# Side-chain replacements in a nanobody against NosL

The target was NosL from Cardiobacterium.

Target sequence: MKTLITPLALALLLTACGDDKPTAAAEPVATIPTDARDYFNQMGVSDTGGSKGQVRRSDNGETLWFDSVRTTLTYLRLPETANQPLTAWVSAHDNAAQWLAVNDAWYVHTPEAPQLIGKDDYFPFADKAAAEKFAGEHQGKILRASDISEQELQL

Starting nanobody, numbered sequentially along the chain: DVQLVESGGGLVQAGGSLGLSCAASGTISGENTMGWYRQAPGKQREMVATSLEDILIEYADSAKGRFTISRDNAKNTVYLQMNSLKPEDTAVYYCNYILHRGLEPPEQYWGQGTQVTVSS

In silico complex, binder last:
Amino acid sequence: MKTLITPLALALLLTACGDDKPTAAAEPVATIPTDARDYFNQMGVSDTGGSKGQVRRSDNGETLWFDSVRTTLTYLRLPETANQPLTAWVSAHDNAAQWLAVNDAWYVHTPEAPQLIGKDDYFPFADKAAAEKFAGEHQGKILRASDISEQELQL
Amino acid sequence: DVQLVESGGGLVQAGGSLGLSCAASGTISGENTMGWYRQAPGKQREMVATSLEDILIEYADSAKGRFTISRDNAKNTVYLQMNSLKPEDTAVYYCNYILHRGLEPPEQYWGQGTQVTVSS
């Protein structure tokens, strides 16, 4: 699963990428590679609705992709990953080009999610007021990443 | 290496029910995602349902409300209960096993498939 090394990454002409110490300030990858697949279910990340996730290993700069907020947060909470040097972002619901650090986002969870995006998932926002408005419009509740436990992620 | 054995396919009348099972064996220690995919003649293989351990379950829209995925982790077995079957559910159903490797890319394995035929 080295789809991150395939066409899109090559299109960026990353001639400066050293293998050992590319520990530049962690920045999200702006564009999801067209062949990116969710780490857990191997579905194409761009093939489903809703917000997406990316997780970066600080030690080597590799990025893993996730087709939902649920799978992104689940990855971060696994025993073998929870204490590893990882940086993670989710795409904002009201601006898919904007990547939000997982712990900085305001999440809305609504029973209307399947109608809105085709699946049960969380809706990340950069701005609390935007999250509050969306929650009010869709009978949602507002959460932070710390409120979304493994039990909360259960269907 | 992981080996997957599907069972439970067959012929059923529209409106009927069918249960599939898939047992995983071999080098299976570690966390995983198991799932069901299907491929009808002339179509691409599509996801039906997946289960990340027993904590995150996802369904294709065509399966929601009719199909239920479940797991028995002690037996490393995944099940798909299919109710209210329609002729368009006719396909070869494949078991899928995705071994999580933490920081490394996962490994993916497929079963040989079991035929489900729904007659009108």
């Amino acid at each position: 699963m080295k789809t991150l090394i395939t066409p899109l990454a090559l299109a960026l002409l990353l001639t400066a990428c050293g293998d050992d110490k590319p520990t530049a300030a962690a920045e999200p990858v702006a564009t999801i590679p067209t062949d990116a697949r969710d780490y857990f279910n191997q579905m194409g990340v761009s093939d489903t609705g809703g917000s997406k996730g990316q997780v970066r290993r600080s030690d080597n700069g590799e990025t893993l992709w996730f087709d939902s907020v649920r799978t992104t947060l689940t990855y971060l909470r696994l025993p073998e990953t929870a204490n590893q040097p990882l940086t993670a972002w989710v795409s904002a619901h009201d601006n898919a080009a904007q990547w939000l650090a997982v712990n900085d986002a305001w999440y809305v969870h609504t029973p209307e999610a399947p109608q809105l995006i085709g699946k049960d998932d969380y809706f990340p926002f950069a701005d609390k007021a935007a999250a509050e408005k969306f929650a009010g419009e869709h009978q949602g509740k507002i959460l932070r990443a710390s409120d979304i436990s493994e039990q909360e992620l259960q269907l | 290496d992981v080996q997957l054995v599907e069972s439970g396919g067959g012929l059923v009348q529209a409106g009927g029910s069918l249960g599939l099972s898939c047992a995983a064996s071999g080098t299976i220690s570690g966390e995983n995602t198991m799932g069901w995919y299907r491929q009808a003649p002339g179509k691409q293989r599509e996801m039906v349902a997946t289960s990340l351990e027993d904590i995150l379950i996802e369904y294709a829209d065509s399966a929601k409300g009719r199909f239920t995925i479940s797991r028995d982790n002690a037996k490393n077995t995944v099940y798909l209960q299919m109710n209210s079957l329609k002729p368009e559910d006719t396909a070869v159903y494949y078991c899928n096993y995705i071994l999580h490797r933490g920081l490394e890319p996962p490994e993916q394995y497929w079963g040989q498939g079991t035929q489900v035929t729904v007659s009108s």

Nothing here was measured experimentally; the structures and the effects on binding are all computational predictions.

1. I'd call Ile98→Thr, in the binder's CDR3, a heavy loser for predicted binding compared with the starting design. The isoleucine had rested against target Asn41 and Gln42, and with threonine the binder could no longer be placed reliably. The smaller, more polar side chain may have filled that space poorly, but there was no trustworthy structure in which to check.

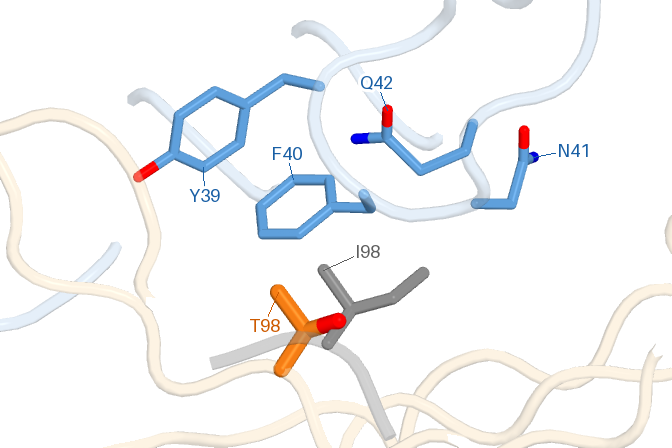
Ile98→Thr beside target Tyr39, Phe40, Asn41 and Gln42, with the old side chain gray, the new one orange and the target's residues blue. Each close-up shows one of several predicted models, with close polar atoms joined by dashes; the text follows the consensus of the predictions, so the two can differ.

2. With Ile57→Phe in CDR2, the target was predicted to be held more weakly than by the starting design. Neither side chain made a steady contact with the target. Over in CDR3, Leu103 lost its packing against target Leu86, and Glu104 its salt bridge to target Arg57, though the contacts did not show how a CDR2 replacement would cause that. The starting design stayed.

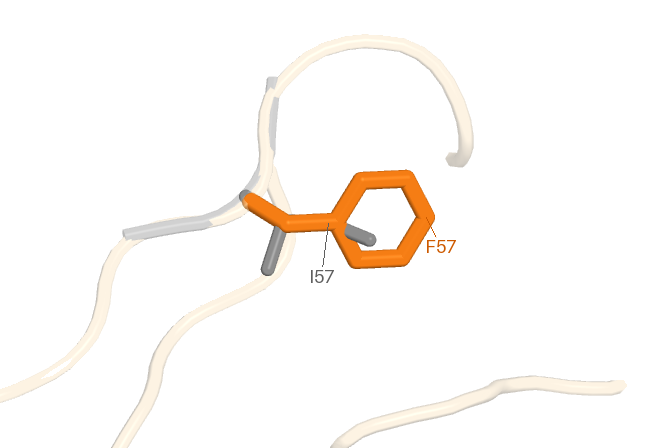
Ile57→Phe, with the old binder laid onto the new pose and no target residue near enough to draw.

3. The binder was altered by Glu31→His in CDR1, and its predicted grip tightened. The glutamate had sat close to target Glu80, putting like charges side by side, whereas the histidine lay against target Leu78. Binder Glu58 also gained a salt bridge to target Lys119, while CDR3 gave up its packing on target Leu86 and its salt bridge to target Arg57. I took relief of charge repulsion to be the likeliest benefit. This became the best design so far.

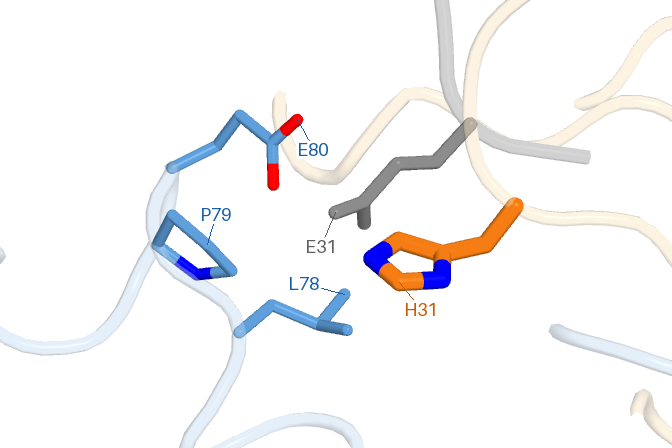
Glu31→His with target Leu78, Pro79 and Glu80.

4. There was reason to expect that Pro106→Arg in CDR3 made binding much weaker than in the His31 design. The proline had lain against target Tyr39, and the arginine variant gave no dependable binding position. Proline both restricts a loop's backbone and sits well against aromatic rings, so either property could have been missed. Pro106 stayed.

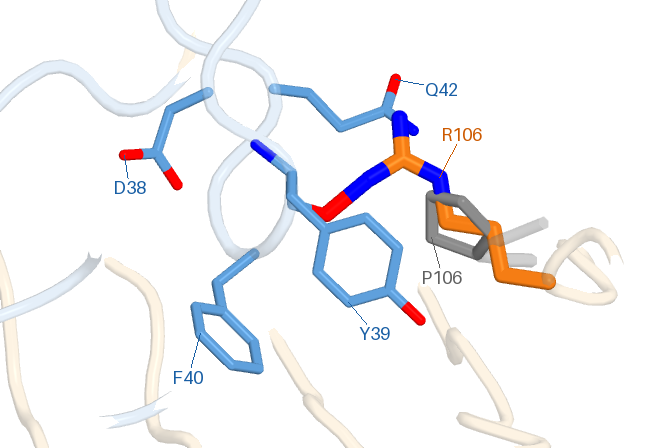
Pro106→Arg with target Asp38, Tyr39, Phe40 and Gln42.

5. I'd call the combination of Glu58→Tyr in CDR2 with His100→Ile and Glu104→Leu in CDR3 a winner for predicted binding. Binder Glu58 had hydrogen-bonded to target Asn41 and paired with Lys119, but it also lay near the negative charge of target Asp67. The tyrosine hydrogen-bonded to that aspartate and packed against it and target Met43, Thr48 and Lys119. Binder Ile100 covered target Tyr39 and Phe40 as the histidine had, and Leu104 kept the backbone hydrogen bond to Tyr39. Trading a repulsion for a hydrogen bond looked favorable, but this design could not apportion the credit. All three replacements joined His31 in the best design so far.

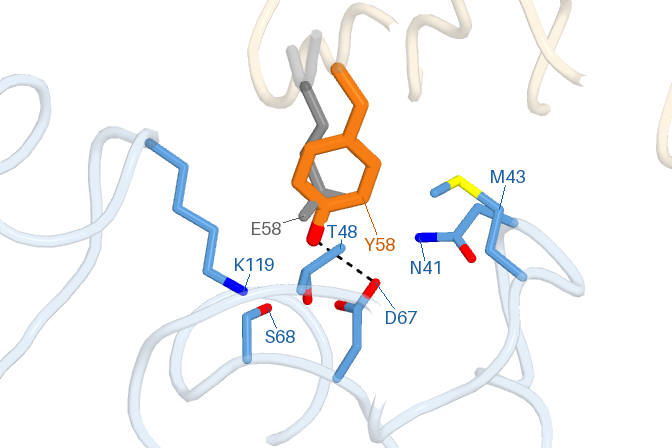
Glu58→Tyr with target Asn41, Met43, Thr48, Asp67, Ser68 and Lys119.

6. Had Leu52→Gly and Leu56→Gln in CDR2 been adopted along with Ile100→Leu in CDR3, the predicted hold would have been far weaker. Binder Leu52 had leaned on target Phe40, and Ile100 on both Tyr39 and Phe40, while binder Leu56 only grazed the target around Arg70 and Thr71. The variant had no reliable placement. Lost hydrophobic cover over Phe40 was a plausible cause, but I could not blame any one replacement.

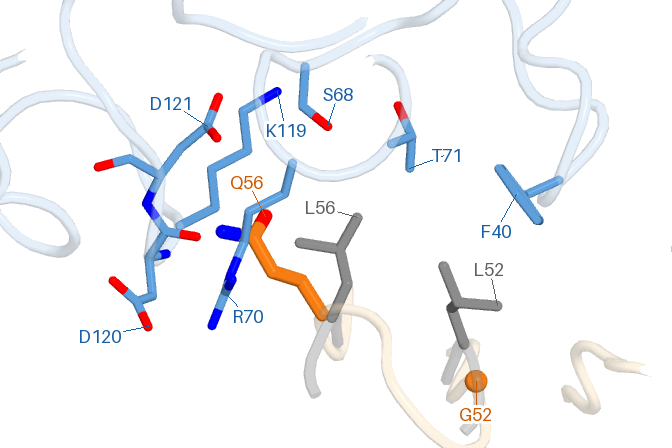
Leu56→Gln and Leu52→Gly, with the variant laid onto the earlier design's pose, near target residues including Phe40, Ser68, Arg70 and Thr71.

7. The binder received Thr33→Asn in CDR1 and Gly102→Asn and Gln108→Thr in CDR3, and its modelled grip loosened greatly. Binder Asn33 touched target Phe40 but lacked the threonine's hydrogen bond to its backbone. The glycine's backbone bonds to target Tyr39 and Tyr75 disappeared, leaving Asn102 just brushing target Glu80, and the shorter Thr108 hardly reached target Gln42. New hydrogen bonds from binder His31 and Tyr58 apparently did not compensate, and the set was dropped.

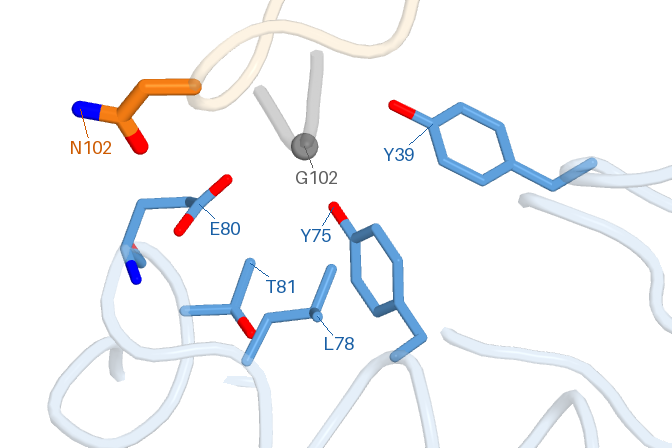
Gly102→Asn with target Tyr39, Tyr75, Leu78, Glu80 and Thr81.

8. Leu103→Val in CDR3 was expected to make binding much weaker. The valine kept the backbone hydrogen bond to target Arg57 and the contact with target Gln84, but packed against Arg57 in place of Glu80. Elsewhere, binder Tyr58 lost its packing on target Asp67, and binder Pro106 on target Gln42. A shorter, β-branched side chain may have suited the loop badly, although these modest changes did not fully explain so large a loss. Leu103 stayed.

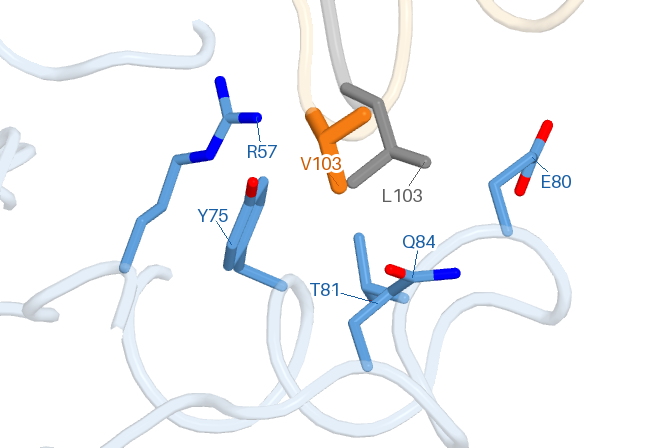
Leu103→Val with target Arg57, Tyr75, Glu80, Thr81 and Gln84.

9. I'd call Thr33→Ser, Leu52→Phe and Ile100→His, one in each CDR, a heavy loser as a set for predicted binding. The serine kept the hydrogen bond to the backbone of target Phe40 but lost the packing on Asn41. The phenylalanine reached target Leu78 as well as Phe40, and the histidine still lay against target Tyr39 and Phe40. Binder Tyr58, meanwhile, came away from target Met43 and Asp67. With gains and losses mixed, the cost could not be assigned, and the best design so far was unchanged.

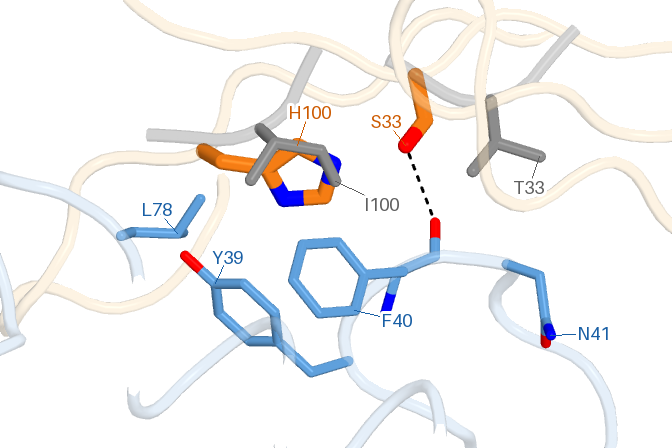
Ile100→His and Thr33→Ser with target Tyr39, Phe40, Asn41 and Leu78.

10. With Thr33→Met alone in CDR1, the target was predicted to be held far more weakly. Methionine touched target Phe40 but had no hydroxyl to offer its backbone. The whole binder shifted, making some new contacts but separating its His31 from target Leu78, its Ile55 from target Gln154 and its Tyr58 from target Met43. I inferred that the site suited a compact hydrogen-bonding side chain. Thr33 was retained.

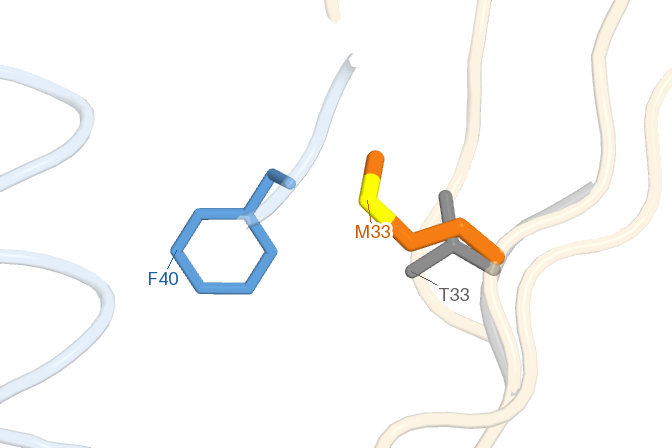
Thr33→Met beside target Phe40, with the old binder laid onto the new pose.

11. The binder was altered by Ile100→His, restoring the starting CDR3 residue, and its computed grip loosened sharply. The histidine still packed against target Tyr39 and Phe40 and even added a hydrogen bond to the Phe40 backbone, while binder Pro106 lost contact with target Gln42. Those contacts hardly accounted for the result, though burying a polar ring against an aromatic patch may have been costly. This single reversal did show that Ile100 mattered to the best design so far, and it stayed.

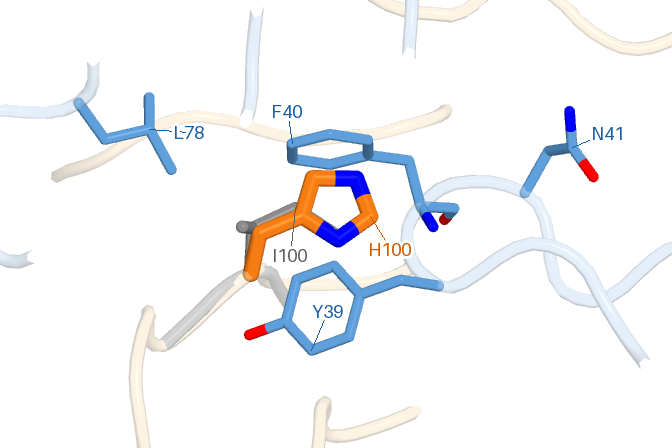
Ile100→His with target Tyr39, Phe40, Asn41 and Leu78.

12. There was reason to expect that Arg101→Leu, Gly102→Val and Leu103→Ser, consecutive in CDR3, together made binding far weaker. Binder Leu101 gained a backbone hydrogen bond to target Tyr39, but binder positions 102 and 104 lost theirs. The valine's backbone bonded to target Arg57, and it merely packed against target Tyr75 and Glu80. The serine scarcely met Arg57 and lacked the leucine's packing on target Glu80 and Gln84. The loop seemed to have settled into a poorer arrangement, and none of this was carried forward.

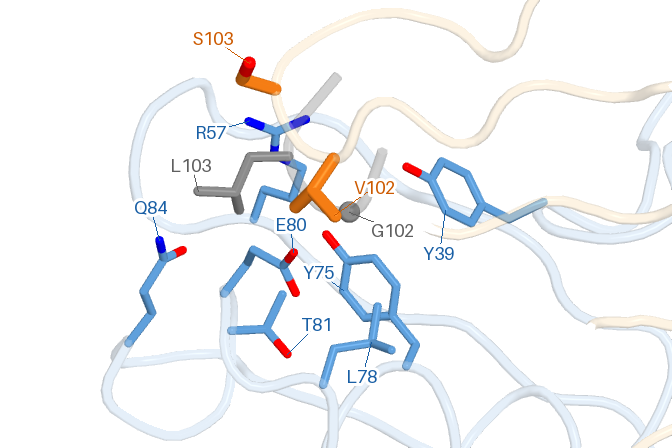
Gly102→Val and Leu103→Ser with target residues including Tyr39, Arg57, Tyr75, Glu80 and Gln84.

13. I'd call Pro106→Arg, now tried in the CDR3 of design 5, a heavy loser for predicted binding. This time the complex could be interpreted: the arginine lay against target Tyr39 and hydrogen-bonded to its backbone, but lacked the proline's contact with target Gln42. Despite some new packing elsewhere, binder Thr33 lost target Asn41, and binder Tyr58 lost target Met43 and its hydrogen bond to Asp67. Failure in both backgrounds suggested that a flexible side chain could not stand in for the proline ring, which was kept.

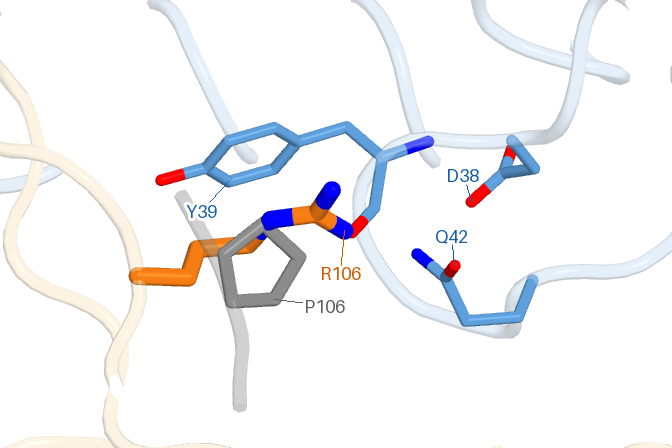
Pro106→Arg with target Asp38, Tyr39 and Gln42.

14. With Leu52→Phe alone in CDR2, the target was predicted to be held more tightly. The leucine had contacted only target Phe40, whereas the larger ring spanned Phe40, Thr74 and Leu78, presumably filling that largely nonpolar patch better. Binder Leu56 also settled against target Phe40 and Thr74, and binder His31 gained a hydrogen bond to target Glu80, at the price of some packing on target Asn41 and Lys119. This became the best design so far. The same replacement had been part of design 9, so a losing combination had concealed a useful member.

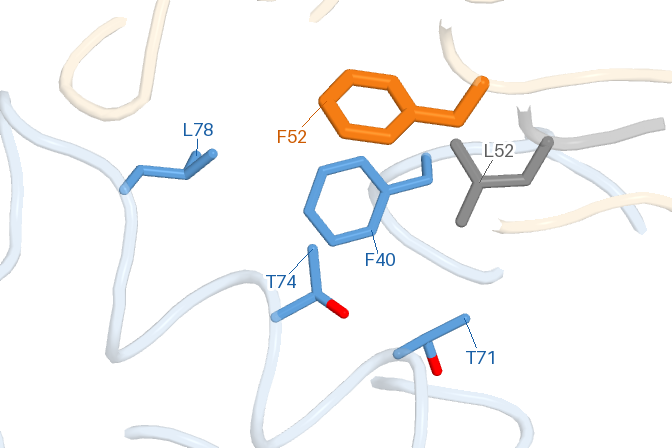
Leu52→Phe with target Phe40, Thr71, Thr74 and Leu78.

15. The Phe52 binder was altered by Gly102→Lys in CDR3, and its predicted grip became much looser. The lysine lay against target Glu80 without forming a salt bridge, and the glycine's backbone hydrogen bonds to target Tyr39 and Tyr75 were gone. Next along the binder, Leu103 left target Gln84 and Leu104 lost its bond to Tyr39. Asparagine and valine had lacked the glycine's bonds too, suggesting that this turn had little room for a side chain. Gly102 stayed.

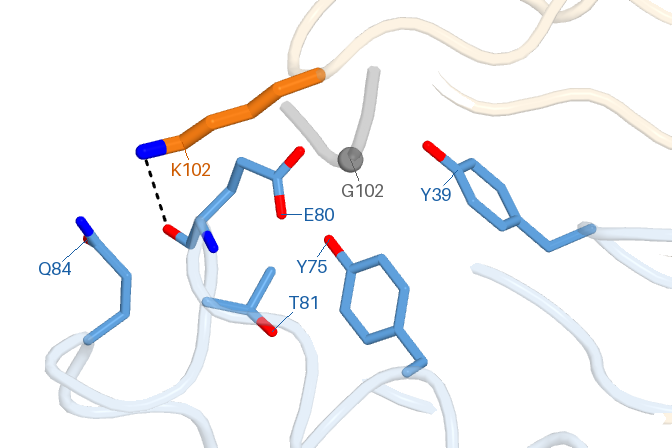
Gly102→Lys with target Tyr39, Tyr75, Glu80, Thr81 and Gln84.

16. Tyr58→Asn in CDR2, with Ile100→Leu and Pro106→Trp in CDR3, was expected to make binding far weaker. The asparagine touched target Met43 but did not reproduce the tyrosine's hydrogen bonds to target Asp67 and Ser68. The leucine and tryptophan kept their predecessors' partners, yet binder Leu104 lost its backbone bond to target Tyr39, and binder Gln108 came off target Gln42. Either loop could have been responsible, and the set was discarded.

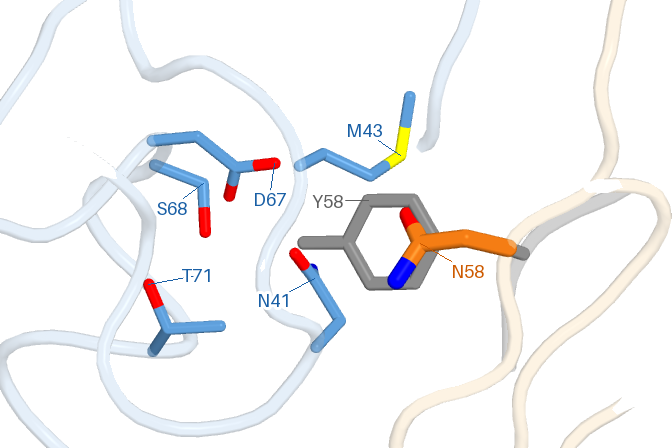
Tyr58→Asn with target Asn41, Met43, Asp67, Ser68 and Thr71.

17. I'd call Leu103→Glu in CDR3 a loser for predicted binding. The glutamate kept the backbone bond to target Arg57, added hydrogen bonds to target Tyr75 and Ser58, and packed against target Leu86 instead of Gln84. However, it brought its negative charge near target Asp59, and binder Leu56, Leu104 and Pro106 each gave up a target interaction. Repulsion and the cost of desolvating a carboxylate may have outweighed the new bonds. The leucine was retained.

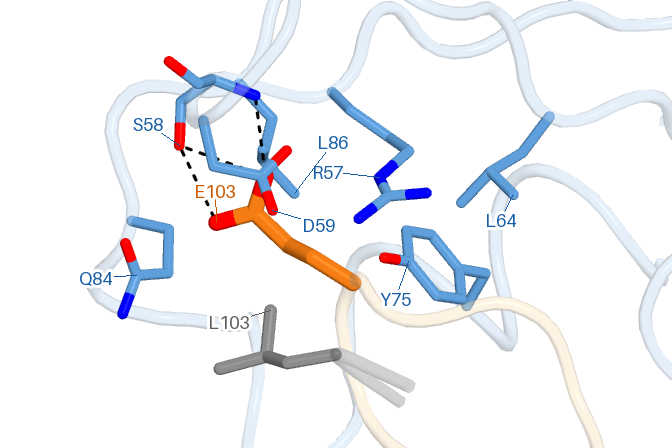
Leu103→Glu with target residues including Arg57, Ser58, Asp59, Tyr75, Gln84 and Leu86.

18. Had Ile100→His been adopted in the CDR3 of the Phe52 design, the predicted hold would have been far weaker. Both side chains packed against target Tyr39 and Phe40, so the local contacts again offered little explanation. The binder gained contacts with target Asn41 and Thr71, but lost those from its Leu56 to target Arg70, its Leu104 to Tyr39 and its Pro106 to Gln42. The preference for isoleucine thus held with either leucine or phenylalanine at binder position 52.

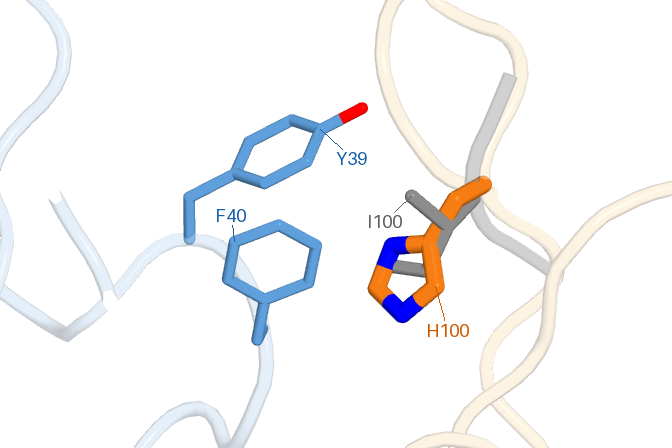
Ile100→His with target Tyr39 and Phe40.

The best design overall was design 14, carrying Glu31→His, Leu52→Phe, Glu58→Tyr, His100→Ile and Glu104→Leu. It was predicted to bind far better than the starting nanobody, and its interface was modelled with confidence.

Final sequence: DVQLVESGGGLVQAGGSLGLSCAASGTISGHNTMGWYRQAPGKQREMVATSFEDILIYYADSAKGRFTISRDNAKNTVYLQMNSLKPEDTAVYYCNYILIRGLLPPEQYWGQGTQVTVSS

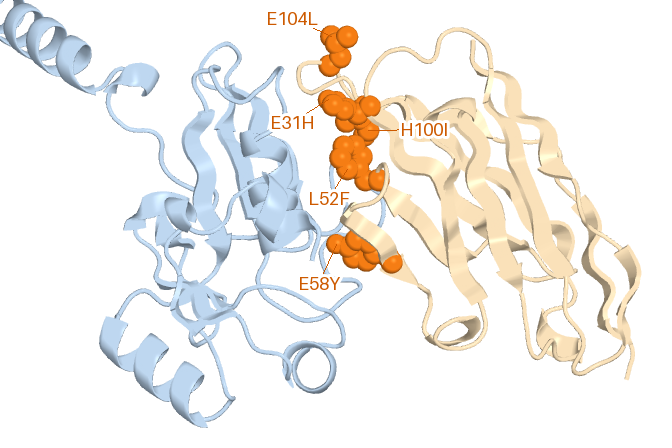
The final complex, with the target pale blue, the binder pale orange and the side chains that differ from the start as orange spheres.

The predictions favored a binder that enclosed the target's Tyr39–Gln42 loop and the neighboring Thr74 and Leu78 with well-fitted nonpolar side chains. On the binder, that meant an aromatic ring at 52, supported by Leu56, with isoleucines at 98 and 100 and proline at 106. They favored a compact threonine at 33 to bond to the backbone of target Phe40, and glycine at 102 followed by leucine at 103, so that the CDR3 backbone could bond to target Tyr39, Tyr75 and Arg57. Facing the target's acidic Glu80 and Asp67, they favored hydrogen-bonding rings, histidine at 31 and tyrosine at 58, although Tyr58, like Leu104, was only tested in combination.

The predictions went against acidic residues at binder positions 31 and 103, shortening Leu103 to valine, adding a side chain at 102, and placing threonine at 98, histidine at 100 or arginine at 106. Extra bulk helped at 52, where it reached more target surface, but hurt at 33 and 57. Additional hydrogen bonds were no guarantee of better predicted binding when the existing fit around target Tyr39 and Phe40 was disturbed.